# Walking the Interface of a Minibinder on Elongation Factor 1-beta

A phenylalanine in a surface loop is the most distinctive feature of this site on elongation factor 1-beta: a bulky, greasy aromatic ring, exposed where a partner protein can reach it. Strands lie to one side of it, and farther off is a helix rich in acidic residues. All structures and binding effects described here were computed by models; none was measured in an experiment.

Target sequence: MLFRTAKLLNCLLCSRVAMGEVALKYRLMPESPVIDTVAVAAAVPSTLPVDAQLGAHEAQPFAFGLIALEVLVIGPDRAGLVDEVEDGLASLEGIQSVELLEQSLL

Starting minibinder, 64 residues: QRRIIRIVNNMAKILIKRAIEIALEKASGPEAEEILAELLGEALKQIIKIAYKLIIRELKRENQ

The loop phenylalanine is the target's Phe64. In the starting model, two binder helices covered the site. Helix 1 placed Leu15, Arg18 and Ile22 against Phe64, Asn10 beside Gln96 and Ser97, and Arg3 and Arg6 near the acidic Asp83 and Glu86. Helix 2 added Ala43 at Phe64, and Leu54 and Arg57 at the strand residue Glu99. Each mutant below was compared with the parent, meaning the best design up to that point.

## Around the loop phenylalanine

The first mutant carried R18Q, in helix 1. It ranked far lower than the parent, which stayed in place. Arg18 had lain against the target's Pro33, Phe64 and Leu66, and its side chain had hydrogen-bonded to the backbone of Phe64. With Gln18 the model reached no trustworthy placement, so no new contacts can be read. A plausible reason is that glutamine, shorter and uncharged, could not replace arginine's combination of reach and hydrogen bonding.

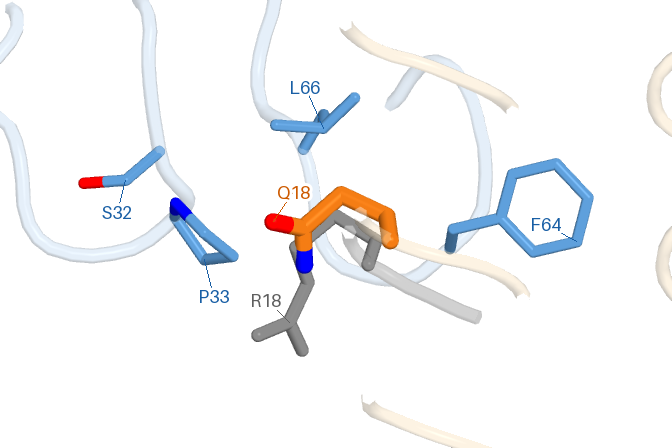
Close-up of R18Q near the target's Pro33, Phe64 and Leu66, with the old side chain in gray, the new one in orange and target residues in blue. Here and below, any dashes link polar atoms that lie close in one sampled model; the discussion ignores those that don't recur across predictions.

The next mutant joined two helix 2 substitutions, L39V/A43W. Computed binding went down sharply, and the parent was kept. Ala43 had rested on Phe64, while Leu39 had only grazed it. The mutant's pose was too uncertain to interpret. Tryptophan is far larger than alanine and may have crowded the ring, but with both positions changed, the blame cannot be assigned.

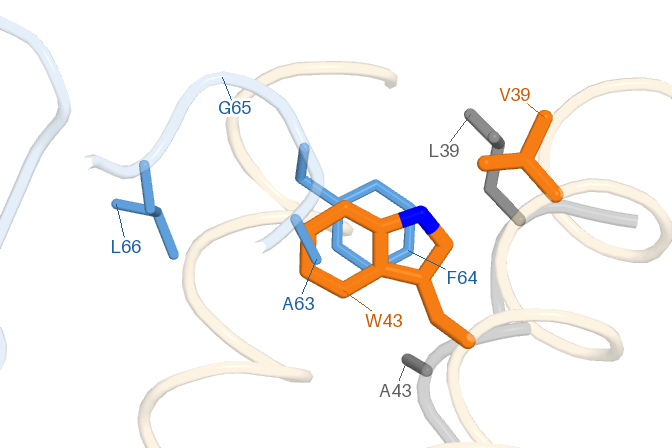
Close-up of A43W and L39V, laid onto the earlier design's pose, near the target's Phe64 and Leu66.

## The acidic helix and the neighboring strands

R6Q, near the start of helix 1, had a negative predicted effect, and the parent stood. Arg6 had formed a salt bridge with the target's Glu86; Gln6 held no lasting contact. Losing a positive charge beside an acidic residue probably accounts for part of the drop. Contacts from Asn10 to Gln96 and from Met11 to Ser97 also disappeared.

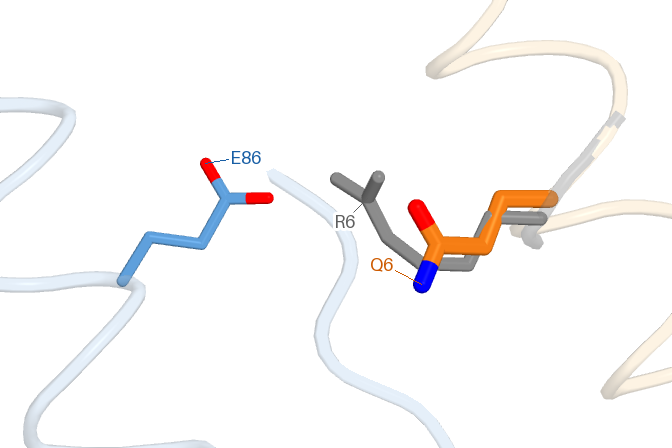
Close-up of R6Q beside the target's Glu86.

I7T/I14V changed two helix 1 residues facing the strands. This mutant ranked higher and became the new parent. Ile7 had touched Glu99; Thr7 kept that contact and added a side-chain hydrogen bond to the backbone of Val98. Val14 kept its predecessor's contacts with Leu66 and Gln96 and also met Glu31. Several contacts elsewhere were lost, including Asn10's hydrogen bond to the backbone of Gln96. Threonine's added polarity may have helped at the strand, but the two substitutions were never separated.

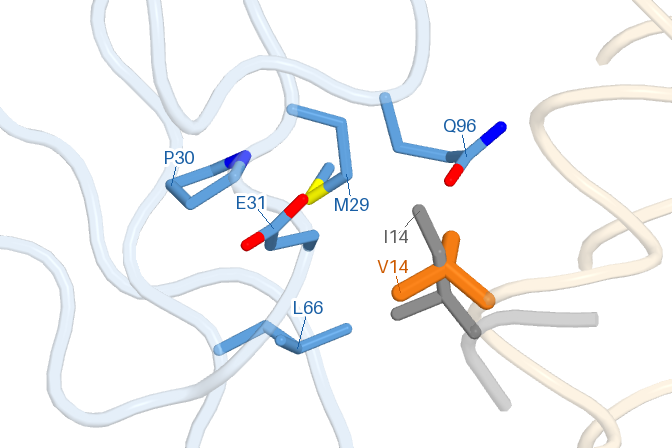
Close-up of I14V among the target's Glu31, Leu66 and Gln96.

L59I, in helix 2, left the ranking essentially unchanged, so it was not carried forward. Neither Leu59 nor Ile59 had a steady contact with the target, which fits the flat result. Asn10 regained its hydrogen bond to the backbone of Gln96, with no visible benefit.

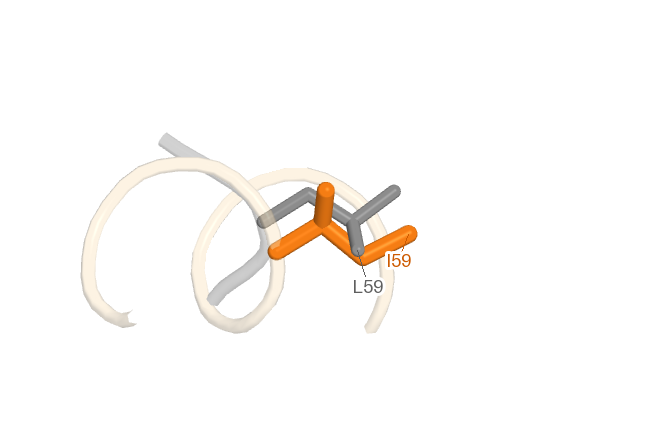
Close-up of L59I, where no target residue is close enough to be drawn.

L54E/R57K altered two helix 2 positions near the strand. The mutant ranked lower, and the parent remained. Leu54 had made light contact with Glu99 and Leu100, whereas Glu54 put a second negative charge close to Glu99, a likely source of repulsion. Arg57 had hydrogen-bonded to the backbones of Leu100 and Leu101; Lys57 kept only the bond to Leu100. How much each substitution contributed is unknown.

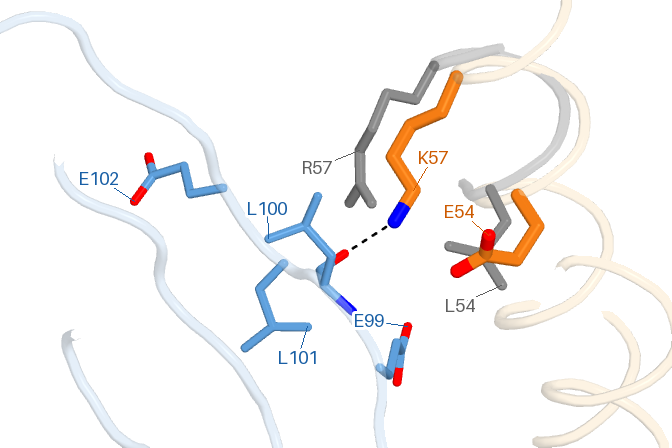
Close-up of R57K and L54E near the target's Glu99, Leu100 and Leu101.

## From the aromatic ring to the strand edge

A19D returned to the helix 1 surface over Phe64. Its predicted effect was strongly negative, and the parent was retained. Ala19 had sat against the ring as a small, nonpolar residue. No reliable pose emerged for Asp19; a negative charge is probably poorly suited to a greasy aromatic surface.

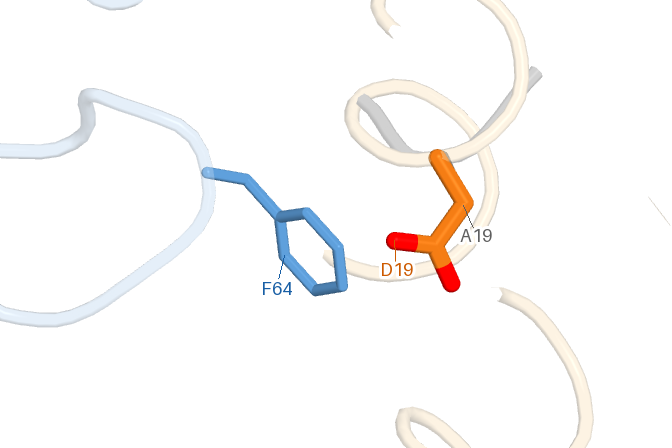
Close-up of A19D, laid onto the earlier design's pose, near the target's Phe64.

I22K, one helical turn along, also ranked far lower and was set aside. Here the contact list does not explain the result, because Ile22 and Lys22 both touched Phe64. One inference is that a charged side chain was a poor exchange for a nonpolar one at this spot.

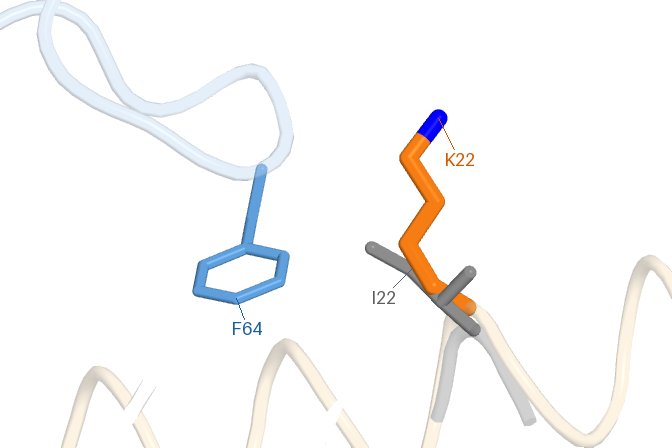
Close-up of I22K beside the target's Phe64.

R57L changed helix 2 at the strand edge. Computed binding went up, and this mutant became the parent. Arg57's hydrogen bonds to the backbones of Leu100 and Leu101 were gone, replaced by Leu57's contacts with Leu100 and Glu102. Nearby, Ile50 and Leu54 now touched Glu99, and the backbone of Thr7 hydrogen-bonded to Ser97. The gain suggests that a nonpolar side chain suited this edge better than the arginine did.

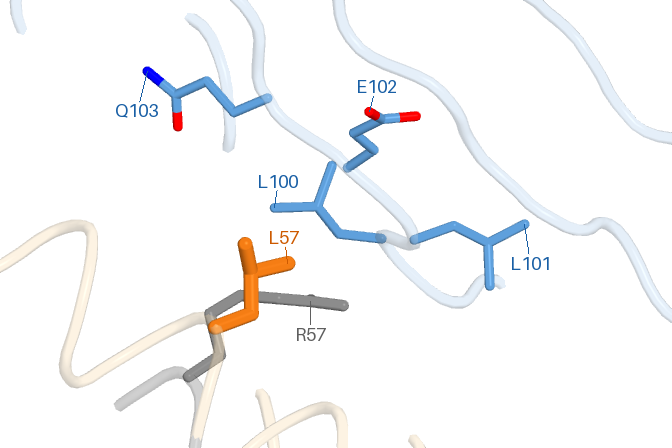
Close-up of R57L near the target's Leu100, Leu101 and Glu102.

V14Y put an aromatic residue in the middle of helix 1. It ranked far lower, leaving the parent in place. Val14 had fitted among Glu31, Leu66 and Gln96, but the model gave no dependable position for Tyr14. The bulkier side chain may simply have been too large for the space.

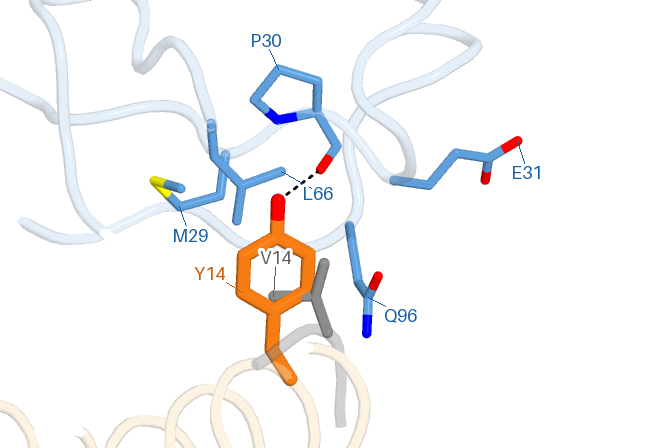
Close-up of V14Y among the target's Glu31, Leu66 and Gln96.

R18Y/L57I altered one residue in each helix. Computed binding fell steeply, and the parent was unchanged. Arg18 had its contacts with Pro33, Phe64 and Leu66 plus the hydrogen bond to Phe64's backbone; Leu57 had touched Leu100 and Glu102. The new pose was too unsure to show what replaced them. Tyrosine lacks arginine's positive charge, which may matter, but this pair does not isolate either substitution.

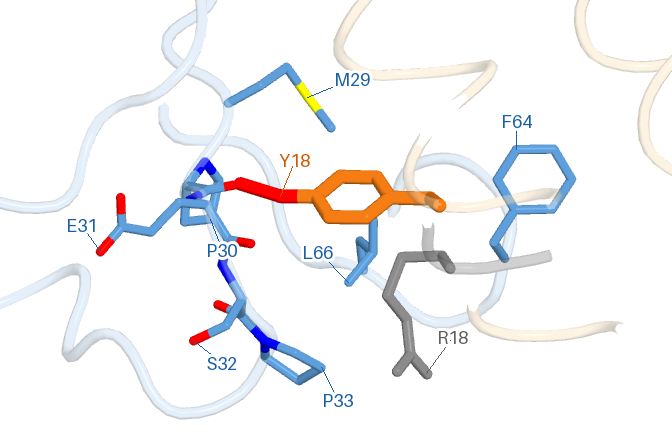
Close-up of R18Y near the target's Pro33, Phe64 and Leu66.

## The middle of helix 2

Q46I had a positive predicted effect and supplied the next parent. Gln46 had made only marginal contact with the target's Phe62, while Ile46 rested firmly against it. Swapping a polar side chain for a nonpolar one beside an aromatic ring is a reasonable explanation. Asn10 also recovered its hydrogen bond to the backbone of Gln96, though Leu15 lost its contact with Phe62.

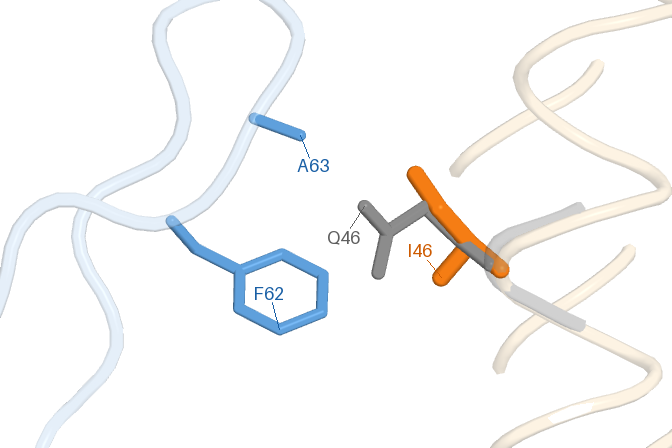
Close-up of Q46I near the target's Phe62 and Ala63.

I50M ranked about level with the parent, which was kept. Ile50 and Met50 both lay against Glu99, and Met11 gained a contact with Phe62. The two side chains are nonpolar and similar in bulk, so a near tie is unsurprising.

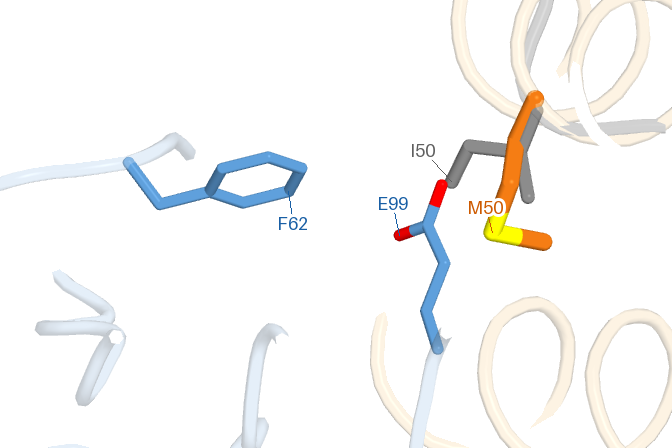
Close-up of I50M near the target's Phe62 and Glu99.

I22M/I50H ranked lower, and the parent held. Met22 still touched Phe64, as Ile22 had. His50 appeared to gain: it hydrogen-bonded to the target's Arg27 and Glu99 and touched Phe62. Elsewhere, however, Arg3 lost contact with Asp83, Met11 with Met29, and Asn10 with the backbone of Gln96. Those losses may have outweighed the new bonds, but the pair cannot be split.

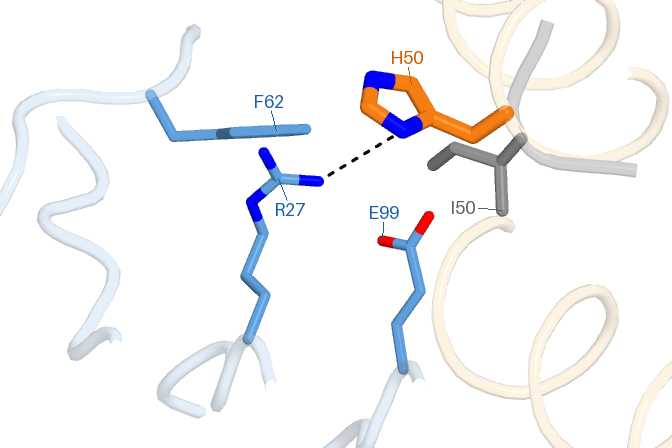
Close-up of I50H near the target's Arg27, Phe62 and Glu99.

I50A, tested alone, also sent computed binding down, so the parent stayed. Where Ile50 had rested on Glu99, Ala50 scarcely reached it. The smaller side chain probably left too little contact. Met11 also lost Met29 and Ser97, and Thr7 lost its backbone hydrogen bond to Ser97.

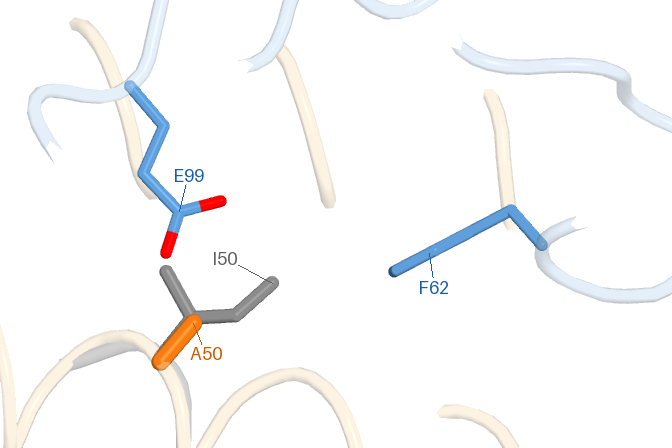
Close-up of I50A near the target's Phe62 and Glu99.

## The outer ends and the central strand contacts

R3K/R61K kept a positive charge at both positions, yet ranked lower; the parent did not change. Arg3 had formed salt bridges with Asp83, Glu86 and Asp87, of which Lys3 kept only the one to Asp87. Arg61 had touched Val82 and hydrogen-bonded to Gln103, while Lys61 made only slight contact with Gln103. Lysine has fewer groups for hydrogen bonding than arginine, which may explain the thinner contacts. The share of each position is unresolved.

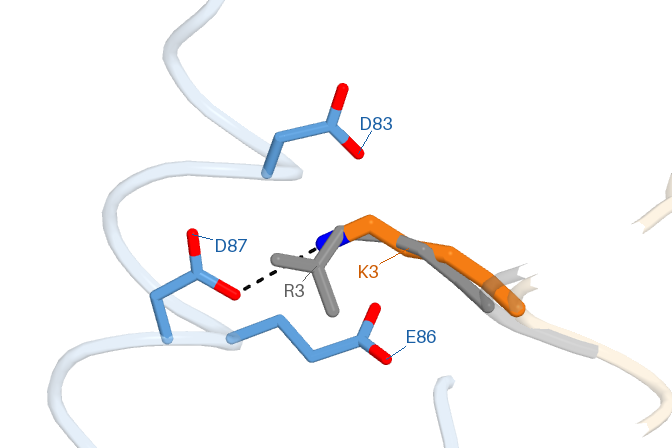
Close-up of R3K near the target's Asp83, Glu86 and Asp87.

N10T ranked far lower and was not adopted. Asn10 had touched Gln96 and Ser97 and hydrogen-bonded to the backbone of Gln96. Thr10 kept to Ser97, gaining a hydrogen bond there but losing Gln96 altogether. Threonine's lack of an amide group may be the reason. The lost backbone bond is not a full explanation, since I7T/I14V had ranked higher without it.

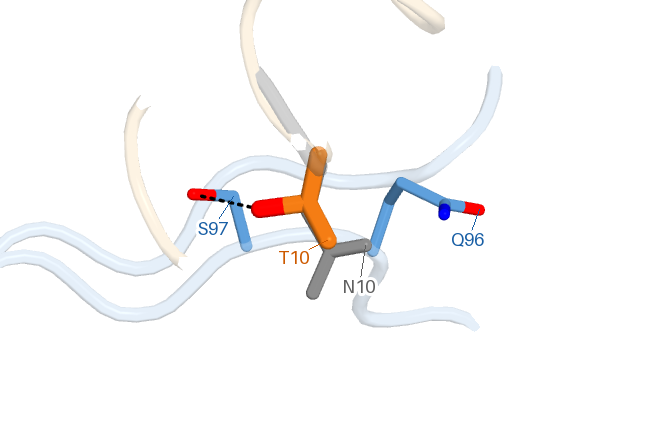
Close-up of N10T near the target's Gln96 and Ser97.

L54F had a negative predicted effect, and the parent remained. Leu54 had lain against Glu99; Phe54 found no lasting contact. The larger, rigid ring perhaps could not settle where leucine had.

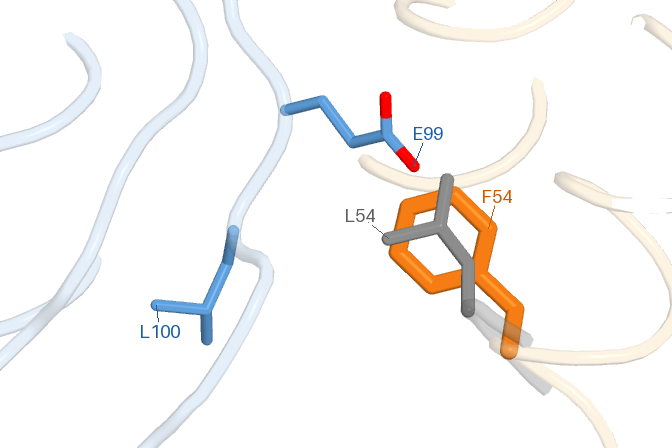
Close-up of L54F near the target's Glu99 and Leu100.

V14A/E42D ranked far lower, so the parent was kept. Ala14 held on to Gln96 but lost Glu31 and Leu66, consistent with a side chain too small to fill the space. Glu42 and Asp42 both made only faint contact with Phe64. That makes position 14 the likelier culprit, though the pair was not separated.

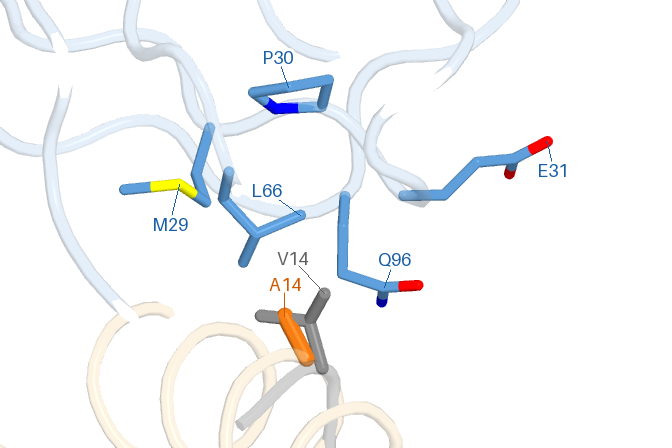
Close-up of V14A among the target's Glu31, Leu66 and Gln96.

The best design overall was therefore the Q46I mutant, which combined I7T, I14V, R57L and Q46I and ranked far higher than the starting design.

Final sequence: QRRIIRTVNNMAKVLIKRAIEIALEKASGPEAEEILAELLGEALKIIIKIAYKLIILELKRENQ

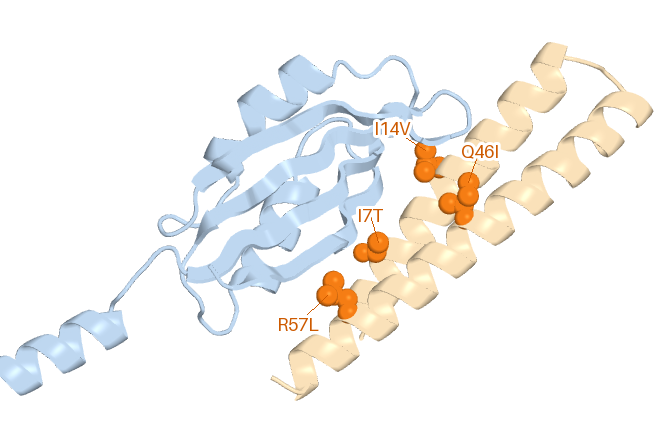
The whole final complex, with the target in pale blue, the binder in pale orange and the side chains that differ from the start as orange spheres.

## What this target wants from a binder

Around Phe64, the predictions favor arginine at binder position 18, a small uncharged residue at 19 and a nonpolar one at 22. Glutamine at 18, aspartate at 19 and lysine at 22 each ranked far lower alone. Alanine at 43 also belongs to this surface, but the case against tryptophan there is clouded by its partner substitution.

Along the strands, the models favor asparagine at 10 and valine at 14, where tyrosine alone was much worse and alanine, in a pair, also did badly. Threonine at 7 came with the valine, so its own value is uncertain. On helix 2, nonpolar side chains were favored: isoleucine over glutamine at 46, isoleucine or methionine over alanine at 50, leucine over phenylalanine at 54, and leucine over arginine at 57. A negative charge near Glu99 looks unwise, though it was tested only in a pair.

Toward the acidic helix, arginine at 6 was favored over glutamine. Arginines at 3 and 61 together outranked lysines, without showing which mattered more. In short, the predictions favor positive charge facing the acids, well-sized nonpolar side chains on helix 2, and caution about adding bulk or charge where a small or greasy residue already fits.